Reading Swaps in a Minibinder Against a Maritalea Polyketide Cyclase

The surface this binder covers on a polyketide cyclase from Maritalea is mostly helical, a patch rich in leucine and methionine with arginines at its edges. The binder has 65 residues and three helices. Every structure and binding effect described here is computed, and none is measured.

Target sequence: MPTITVSEQFNCSPEIAFAVLKDFENTPEFIDGIINSTMLTEGPIDVGSRFRETRIMMGREADEEMEITELQAPSIIKLYAFSRGTEYHTTYEITRNENGAKVTLIFQPKPKTLMAKVMSALFSRMVGQVADLLQKDLRDAKLEAEKRQEQA

Starting binder sequence: MTPVEIAVIYSVEFLQKRAAGDPADEGRMDELRNALLGLFGMFDEDQEKEFDRLNAVALERVANQ

A model of the two together, with the target as the first chain:
């Protein structure tokens, strides 16, 4: 499956967008597709923090363990996961503009095992569905961020 | 045959037909895709490793024909 890139304009400050996007343990409250998100590490969210996220994915429950690999306020969040022979690299880029913050999500699956490479070939028809899911995630985060902006 | 062995047979056929690109194979390739997704979805970690081992052997054998 190729790299997927989606973007949304958030009508809030980059600082609020960043805060919402790193609010990993509360994502079930505002991201529709996330059933559960539990921190696996103690303490404040930082590089090296890990969490387990449960989603409904194409009608099926999927658990993924995520690690925060970069956290550069207010502009960059990077996540890493490894599951079923595939590395998943996720980047949020937050760019300040006249209307607030443009948030870009870059999703890079990298199959590493032979089974994962076969699965990647099977999923080539589903790229649009994954892109729509990721776009929906960004729109949900946008609404939460704009809600927090209005309350500030 | 085990689920892993079945998946190897289906995987080799899928990859061969994908490489051939014959439009007549689209229906069969959809069948193989659905079967493989179902089988892979049920694999535990040991079955994934066994698939990798057996599929590599099978692909090498086909490449040498």
């Amino acid at each position: 499956m190729p790299t997927i890139t989606v973007s949304e304009q958030f009508n809030c400050s980059p600082e609020i967008a960043f805060a919402v996007l790193k609010d990993f343990e509360n994502t079930p409250e505002f991201i529709d597709g996330i059933i559960n998100s539990t921190m696996l590490t103690e303490g404040p969210i930082d590089v090296g923090s890990r969490f387990r996220e449960t989603r409904i994915m194409m009608g099926r429950e999927a658990d993924e363990e995520m690690e925060i690999t970069e956290l550069q306020a207010p502009s960059i969040i990077k996540l890493y996961a490894f599951s079923r022979g595939t590395e998943y690299h996720t980047t949020y880029e937050i760019t300040r503009n006249e209307n607030g913050a443009k948030v870009t999500l870059i999703f890079q699956p990298k199959p590493k095992t032979l089974m994962a490479k076969v699965m990647s070939a099977l999923f080539s028809r589903m790229v649009g569905q994954v892109a729509d899911l990721l776009q929906k995630d960004l729109r949900d985060a946008k609404l939460e961020a704009e809600k927090r902006q209005e309350q500030a | 045959m085990t689920p892993v062995e079945i998946a190897v047979i289906y995987s080799v056929e899928f990859l061969q037909k994908r490489a051939a690109g014959d439009p007549a194979d689209e229906g069969r390739m959809d069948e193989l895709r659905n079967a493989l997704l179902g089988l892979f979805g049920m694999f535990d970690e040991d079955q994934e490793k066994e698939f990798d081992r057996l599929n590599a052997v099978a692909l090498e054998r086909v490449a040498n024909q």

At the start, binder helix 1 meets target Ala121 and Leu122, helix 2 spans target Met115 to Arg125, and helix 3 covers target Leu114 and Met115. Each trial makes swaps in the baseline, the best binder so far, and only an improvement is carried forward.

Trial 1. Predict the direction in which p.Leu37Phe/p.Asn55Leu shifts affinity for the target.

Result: Upward; predicted affinity rises, and both swaps enter the baseline. In helix 2, Leu37 touches target Leu122 and Phe123, whereas Phe37 touches target Met58 and Phe123. In helix 3, Leu55 replaces a polar amide against target Leu114. Binder Ser11 gains target Val118, and binder Leu59 loses Leu114. A better hydrophobic match may be responsible, but neither swap can be credited alone.

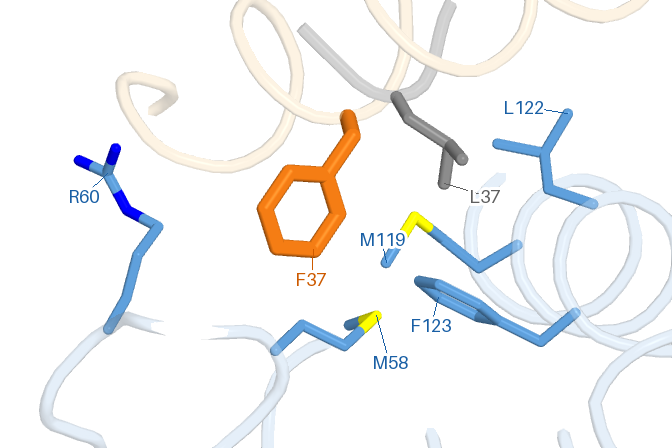
The p.Leu37Phe swap, old side chain gray and new orange, with target residues including Met58, Leu122 and Phe123 in blue. The close-ups each come from a single predicted structure, whose polar contacts are dashed; the text goes by what most predictions agree on, which may be fewer bonds.

Trial 2. In which direction does p.Glu48Leu/p.Phe51Leu push modelled binding?

Result: Downward, so the baseline stands. Both helix 3 positions still touch target Met115, but position 48 trades its salt bridge with target Arg84 for simple packing, and binder Asp52 loses target Leu114. The missing charge, the missing ring or both could be the cause.

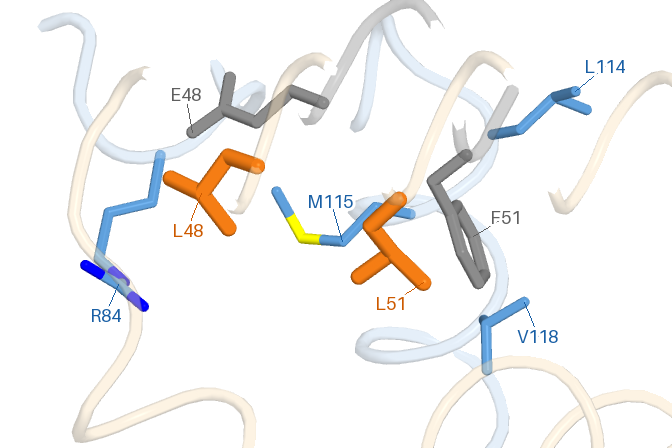
The p.Glu48Leu/p.Phe51Leu swaps near target Arg84, Leu114 and Met115.

Trial 3. Identify the impact of p.Leu36Ile on computed binding strength.

Result: Essentially none, and the swap is dropped. Either isomer rests on target Leu122 from helix 2. Elsewhere, new contacts with target Met115, Val118 and Met119 may offset losses at Leu122 and Arg125, including binder Asp30's salt bridge.

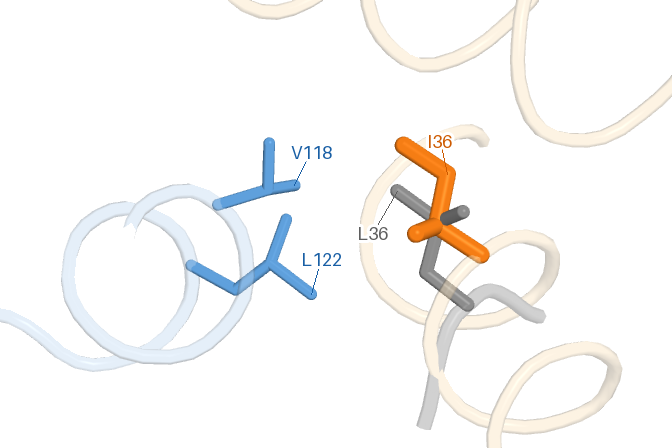
The p.Leu36Ile swap beside target Val118 and Leu122.

Trial 4. Does predicted binding survive p.Arg33Met intact?

Result: Yes, and it improves, so Met33 joins the baseline. Arg33, in helix 2, hydrogen-bonds to the backbone of target Leu122 but holds a positive charge near target Arg125. Methionine gives up that bond, still touches both residues and adds target Met126. Binder Phe14, Glu26 and Met29 also gain contacts with Arg125. Removing the repulsion plausibly lets that arginine settle against the binder.

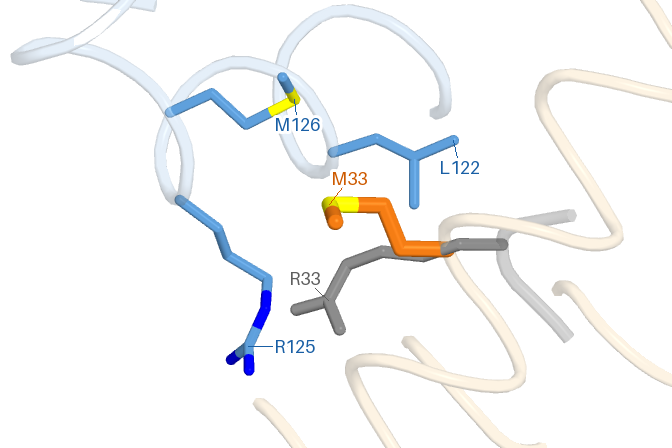
The p.Arg33Met swap with target Leu122, Arg125 and Met126.

Trial 5. Predict which way p.Phe14Ile shifts affinity.

Result: Downward; predicted affinity drops sharply, and Phe14 stays. From helix 1, its ring reaches target Ala121, Leu122 and Arg125, while isoleucine reaches only Leu122. Binder Glu26 also loses its backbone hydrogen bond with Arg125, and binder Phe37 loses Leu122. The broad ring seems to cover ground that a shorter side chain cannot.

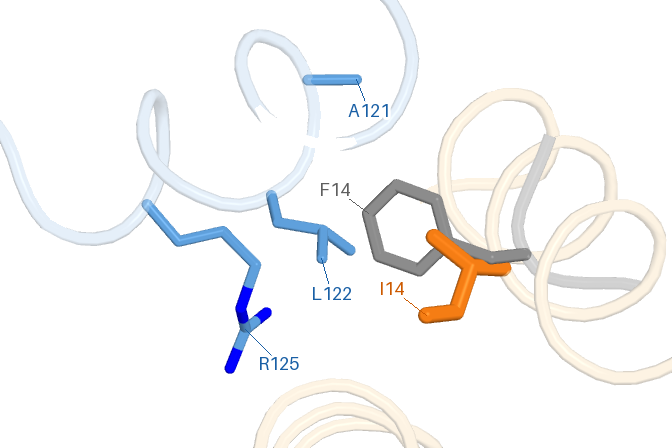
The p.Phe14Ile swap facing target Ala121, Leu122 and Arg125.

Trial 6. In which direction does p.Phe40Glu/p.Asp52Ser push computed binding?

Result: Steeply downward, and the pair is discarded. In the baseline, Phe40 in helix 2 sits among target Met115, Val118, Met119 and Leu122, while Asp52 in helix 3 touches target Leu114 and hydrogen-bonds to the Met115 backbone. The variant cannot be placed reliably on the target, so its contacts are unknown. Burying a charge is probably costly, but losing Asp52 may also contribute.

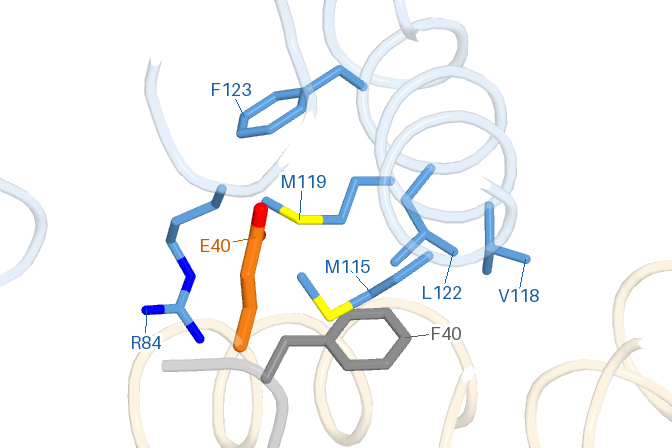
The p.Phe40Glu swap laid onto the earlier design's pose, near target Met115, Val118, Met119 and Leu122.

Trial 7. Identify the impact of p.Phe14Asp on predicted binding strength.

Result: It decreases, and the baseline holds. Aspartate only grazes target Leu122, giving up the ring's contacts with Ala121 and Arg125. Binder Met29 loses Arg125, though binder Arg18 gains a hydrogen bond to the Ala121 backbone. Ring loss again seems responsible; the contacts do not clearly explain why isoleucine costs more.

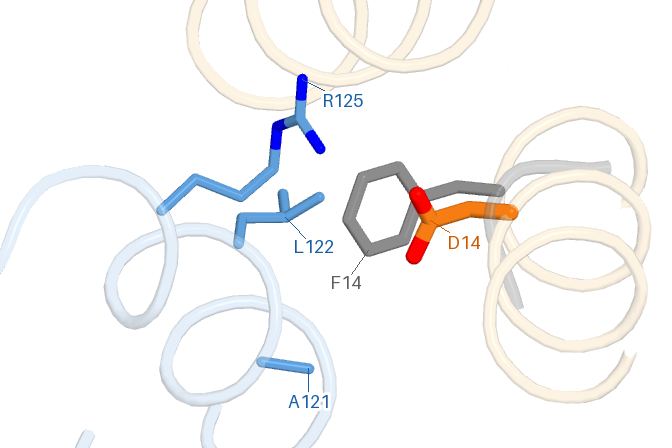
The p.Phe14Asp swap facing target Ala121, Leu122 and Arg125.

Trial 8. Does modelled binding survive p.Glu31Gln intact?

Result: Yes, about as before, so the baseline is unchanged. Neither side chain at this helix 2 position makes lasting contact with the target, which probably explains why the charge matters little.

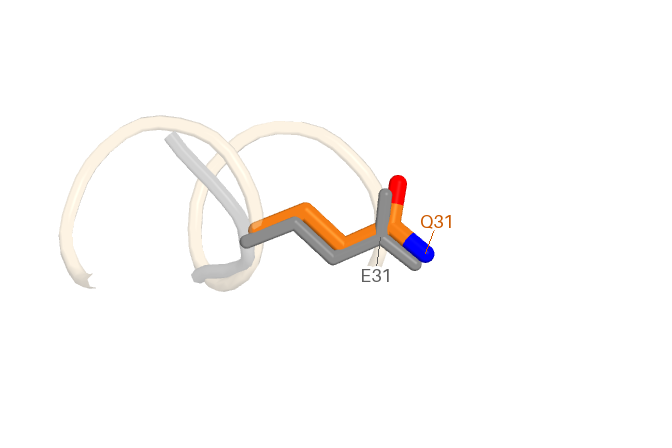
The p.Glu31Gln swap, with no target residue close enough to draw.

Trial 9. Predict the direction in which p.Gly41Gln shifts affinity.

Result: Neither; expected affinity is about the same, and Gly41 remains. This helix 2 glycine just brushes target Arg84, while glutamine extends to target Arg60. A new contact at the rim apparently adds little.

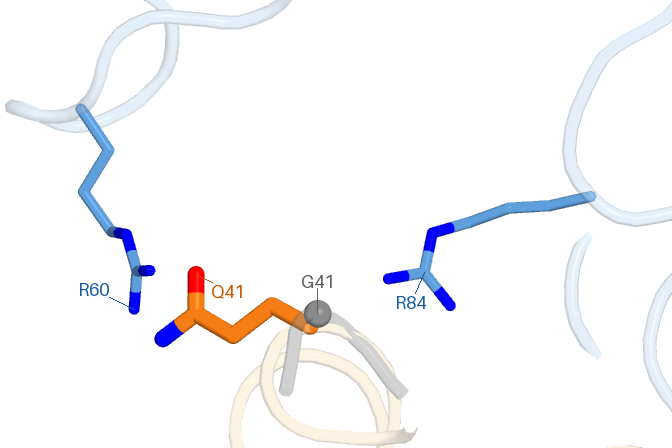
The p.Gly41Gln swap near target Arg60 and Arg84.

Trial 10. In which direction does p.Phe40Gln push predicted binding?

Result: Downward, so Phe40 stays. Glutamine keeps the backbone hydrogen bond to target Arg84 and the contact with target Met119, but loses Met115, Val118 and Leu122. Binder Phe37 picks up target Met58 and Met119 without making up the difference. A polar amide appears to suit this hydrophobic patch poorly, even with no charge.

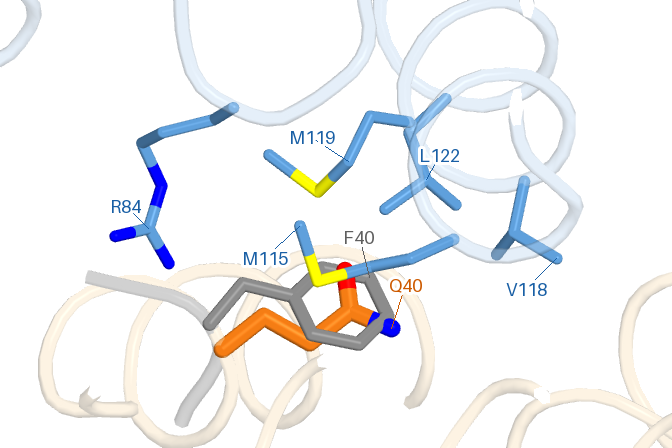
The p.Phe40Gln swap among target Met115, Val118, Met119 and Leu122.

Trial 11. Identify the impact of p.Leu36Trp/p.Phe37Ile on modelled binding strength.

Result: It falls greatly, and neither swap is kept. Trp36 adds target Val118 and Met119 to its Leu122 contact. Ile37 keeps target Phe123 but trades Leu122 and Met126 for Met58. Binder Phe40 loses Val118 and now leans on target Arg84 without the hydrogen bond, while binder Leu55 replaces Asp52 against target Leu114. The bulky tryptophan may crowd Phe40, but its effect cannot be separated from removing the ring at 37.

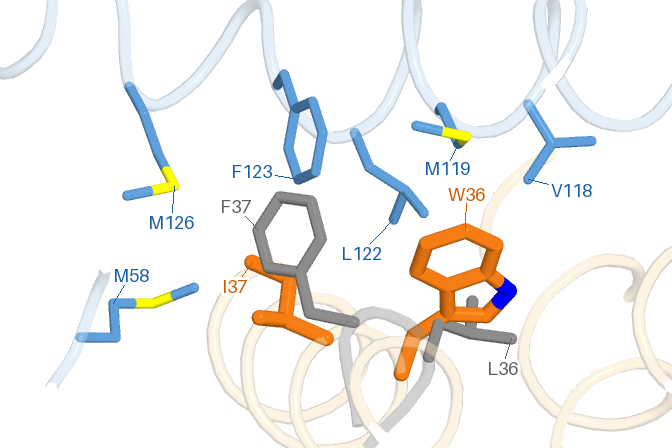
The p.Leu36Trp/p.Phe37Ile swaps with target Met58, Val118, Leu122 and Phe123.

Trial 12. Does computed binding survive p.Ala56Gly intact?

Result: Yes, with no real change, and Ala56 remains. Both residues only skim target Leu114 from helix 3, so the methyl group seems to contribute little.

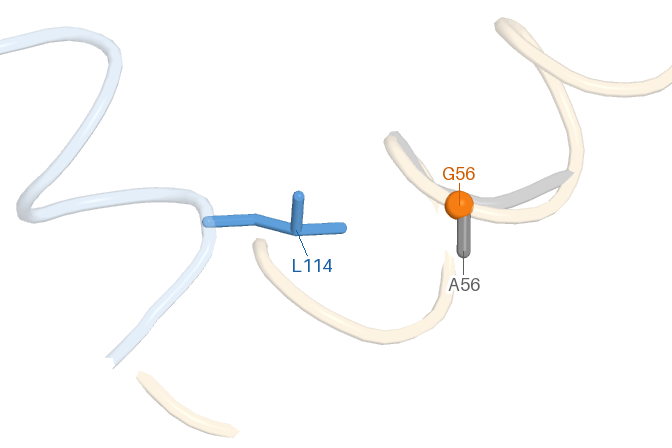
The p.Ala56Gly swap near target Leu114.

Trial 13. Predict which way p.Pro3Lys/p.Asp30Asn shifts affinity.

Result: Neither way; predicted affinity holds about level, and the pair is set aside. Position 3, in helix 1, has no stable target contact before or after. In helix 2, Asn30 turns a salt bridge with target Arg125 into a hydrogen bond, and binder Glu26 loses its backbone bond with that arginine. A neutral polar partner may suffice here.

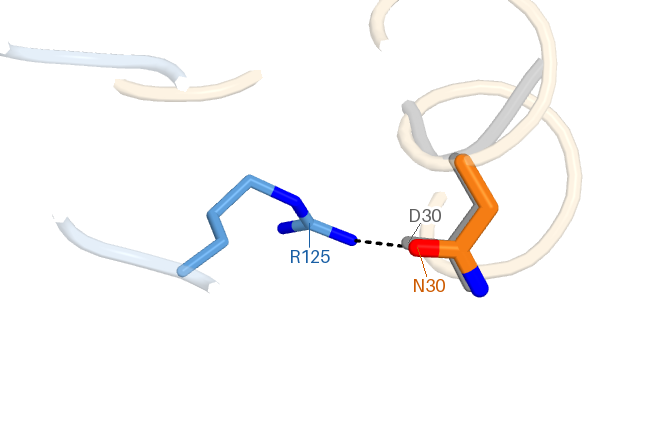
The p.Asp30Asn swap beside target Arg125.

Trial 14. In which direction does p.Ile9Leu push modelled binding?

Result: Nowhere much; it stays put, as does the baseline. Neither isomer steadily engages the target from helix 1. Binder Leu55 gains contact with target Leu114, to no evident benefit.

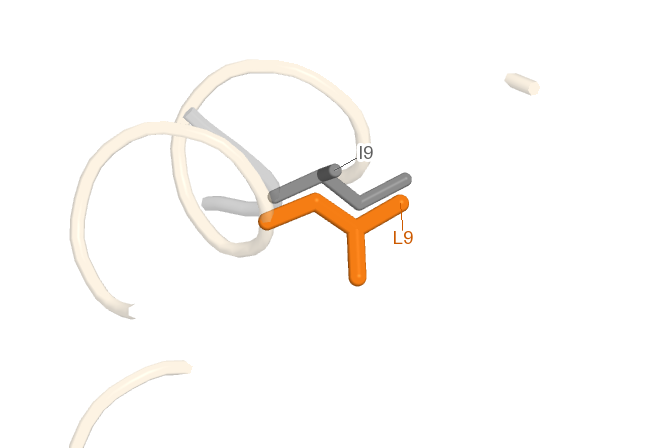
The p.Ile9Leu swap, with no target residue near enough to show.

Trial 15. Identify the impact of p.Phe40Arg on computed binding strength.

Result: It decreases, and the swap is dropped. Arginine keeps the backbone bond to target Arg84 and lies against Arg84, Met115 and Met119, but loses target Val118 and Leu122. Although binder Phe37 gains Met119, poorer hydrophobic coverage and a like charge beside Arg84 probably outweigh it.

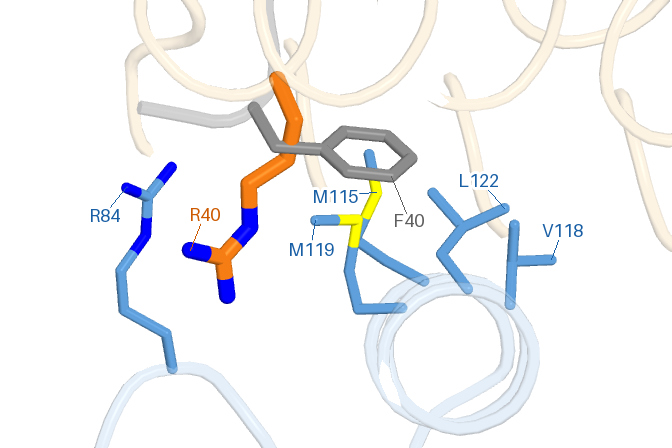
The p.Phe40Arg swap near target Arg84, Met115 and Met119.

Trial 16. Does predicted binding survive p.Phe40Tyr intact?

Result: Yes, about equally, so the baseline keeps Phe40. Tyrosine preserves the backbone bond to target Arg84 and the contacts with target Met115, Val118, Met119 and Leu122. Since glutamine and arginine also keep that bond yet fare worse, the aromatic ring is likely what counts.

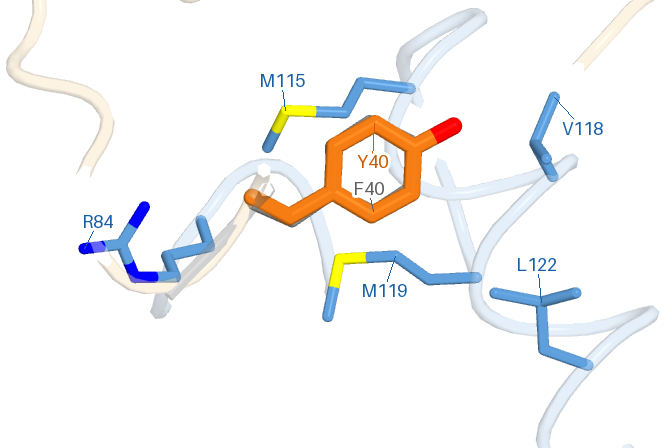
The p.Phe40Tyr swap among target Met115, Val118, Met119 and Leu122.

Trial 17. Predict the direction in which p.Leu15Ile shifts affinity.

Result: Neither; computed affinity hardly moves, and Leu15 stays. Both side chains make only glancing contact with target Val118 from helix 1, so their branching presumably matters little.

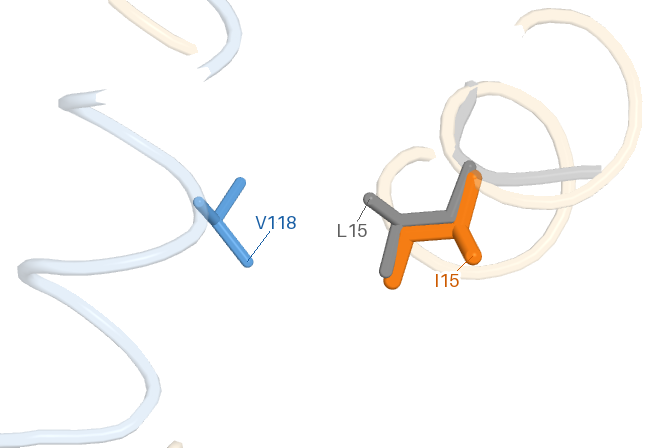
The p.Leu15Ile swap near target Val118.

Trial 18. In which direction does p.Phe43Asp push predicted binding?

Result: Far downward, and the swap is discarded. Phe43, in the loop between helices 2 and 3, hydrogen-bonds through its backbone to target Arg84, and the variant yields no dependable bound arrangement. That contact does not explain the loss, since aspartate has the same backbone. The ring may instead brace the binder's own loop.

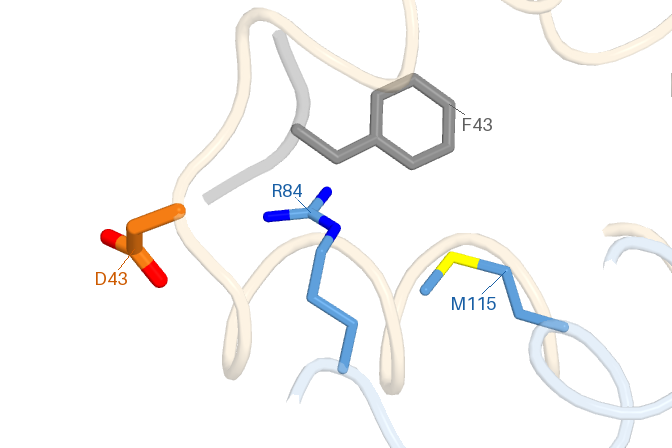
The p.Phe43Asp swap laid onto the earlier design's pose, near target Arg84 and Met115.

The best design overall is that of trial 4, which carries p.Arg33Met/p.Leu37Phe/p.Asn55Leu. It is predicted to bind far better than the start, with a confidently modelled interface.

Final binder sequence: MTPVEIAVIYSVEFLQKRAAGDPADEGRMDELMNALFGLFGMFDEDQEKEFDRLLAVALERVANQ

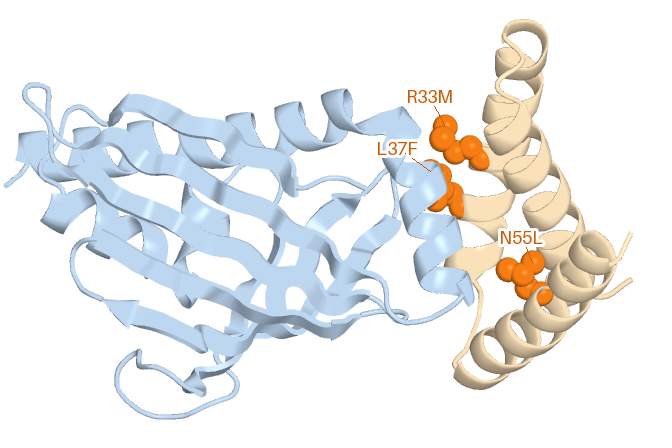
The final complex, target pale blue and binder pale orange, with side chains that differ from the start as orange spheres.

The predictions favor a binder that covers the target's hydrophobic helical face with aromatic rings: phenylalanine or tyrosine at binder position 40, against target Met115, Val118, Met119 and Leu122, and phenylalanine at 14, across target Ala121, Leu122 and Arg125. They favor uncharged methionine at binder position 33, accept leucine or isoleucine at 36, and support keeping Phe43 in the loop. Binder Phe37 and Leu55 are supported only as a pair, as are Glu48 and Phe51.

At the edges, the favored design meets target Arg125 with binder Glu26 and Asp30, target Arg84 with Glu48, and the target Met115 backbone with Asp52. The predictions disfavor positive charge beside either arginine, shorter side chains at binder position 14, nonaromatic polar ones at 40, aspartate at 43, and tryptophan at 36 combined with isoleucine at 37. The swaps tried at positions with little or no target contact make little predicted difference.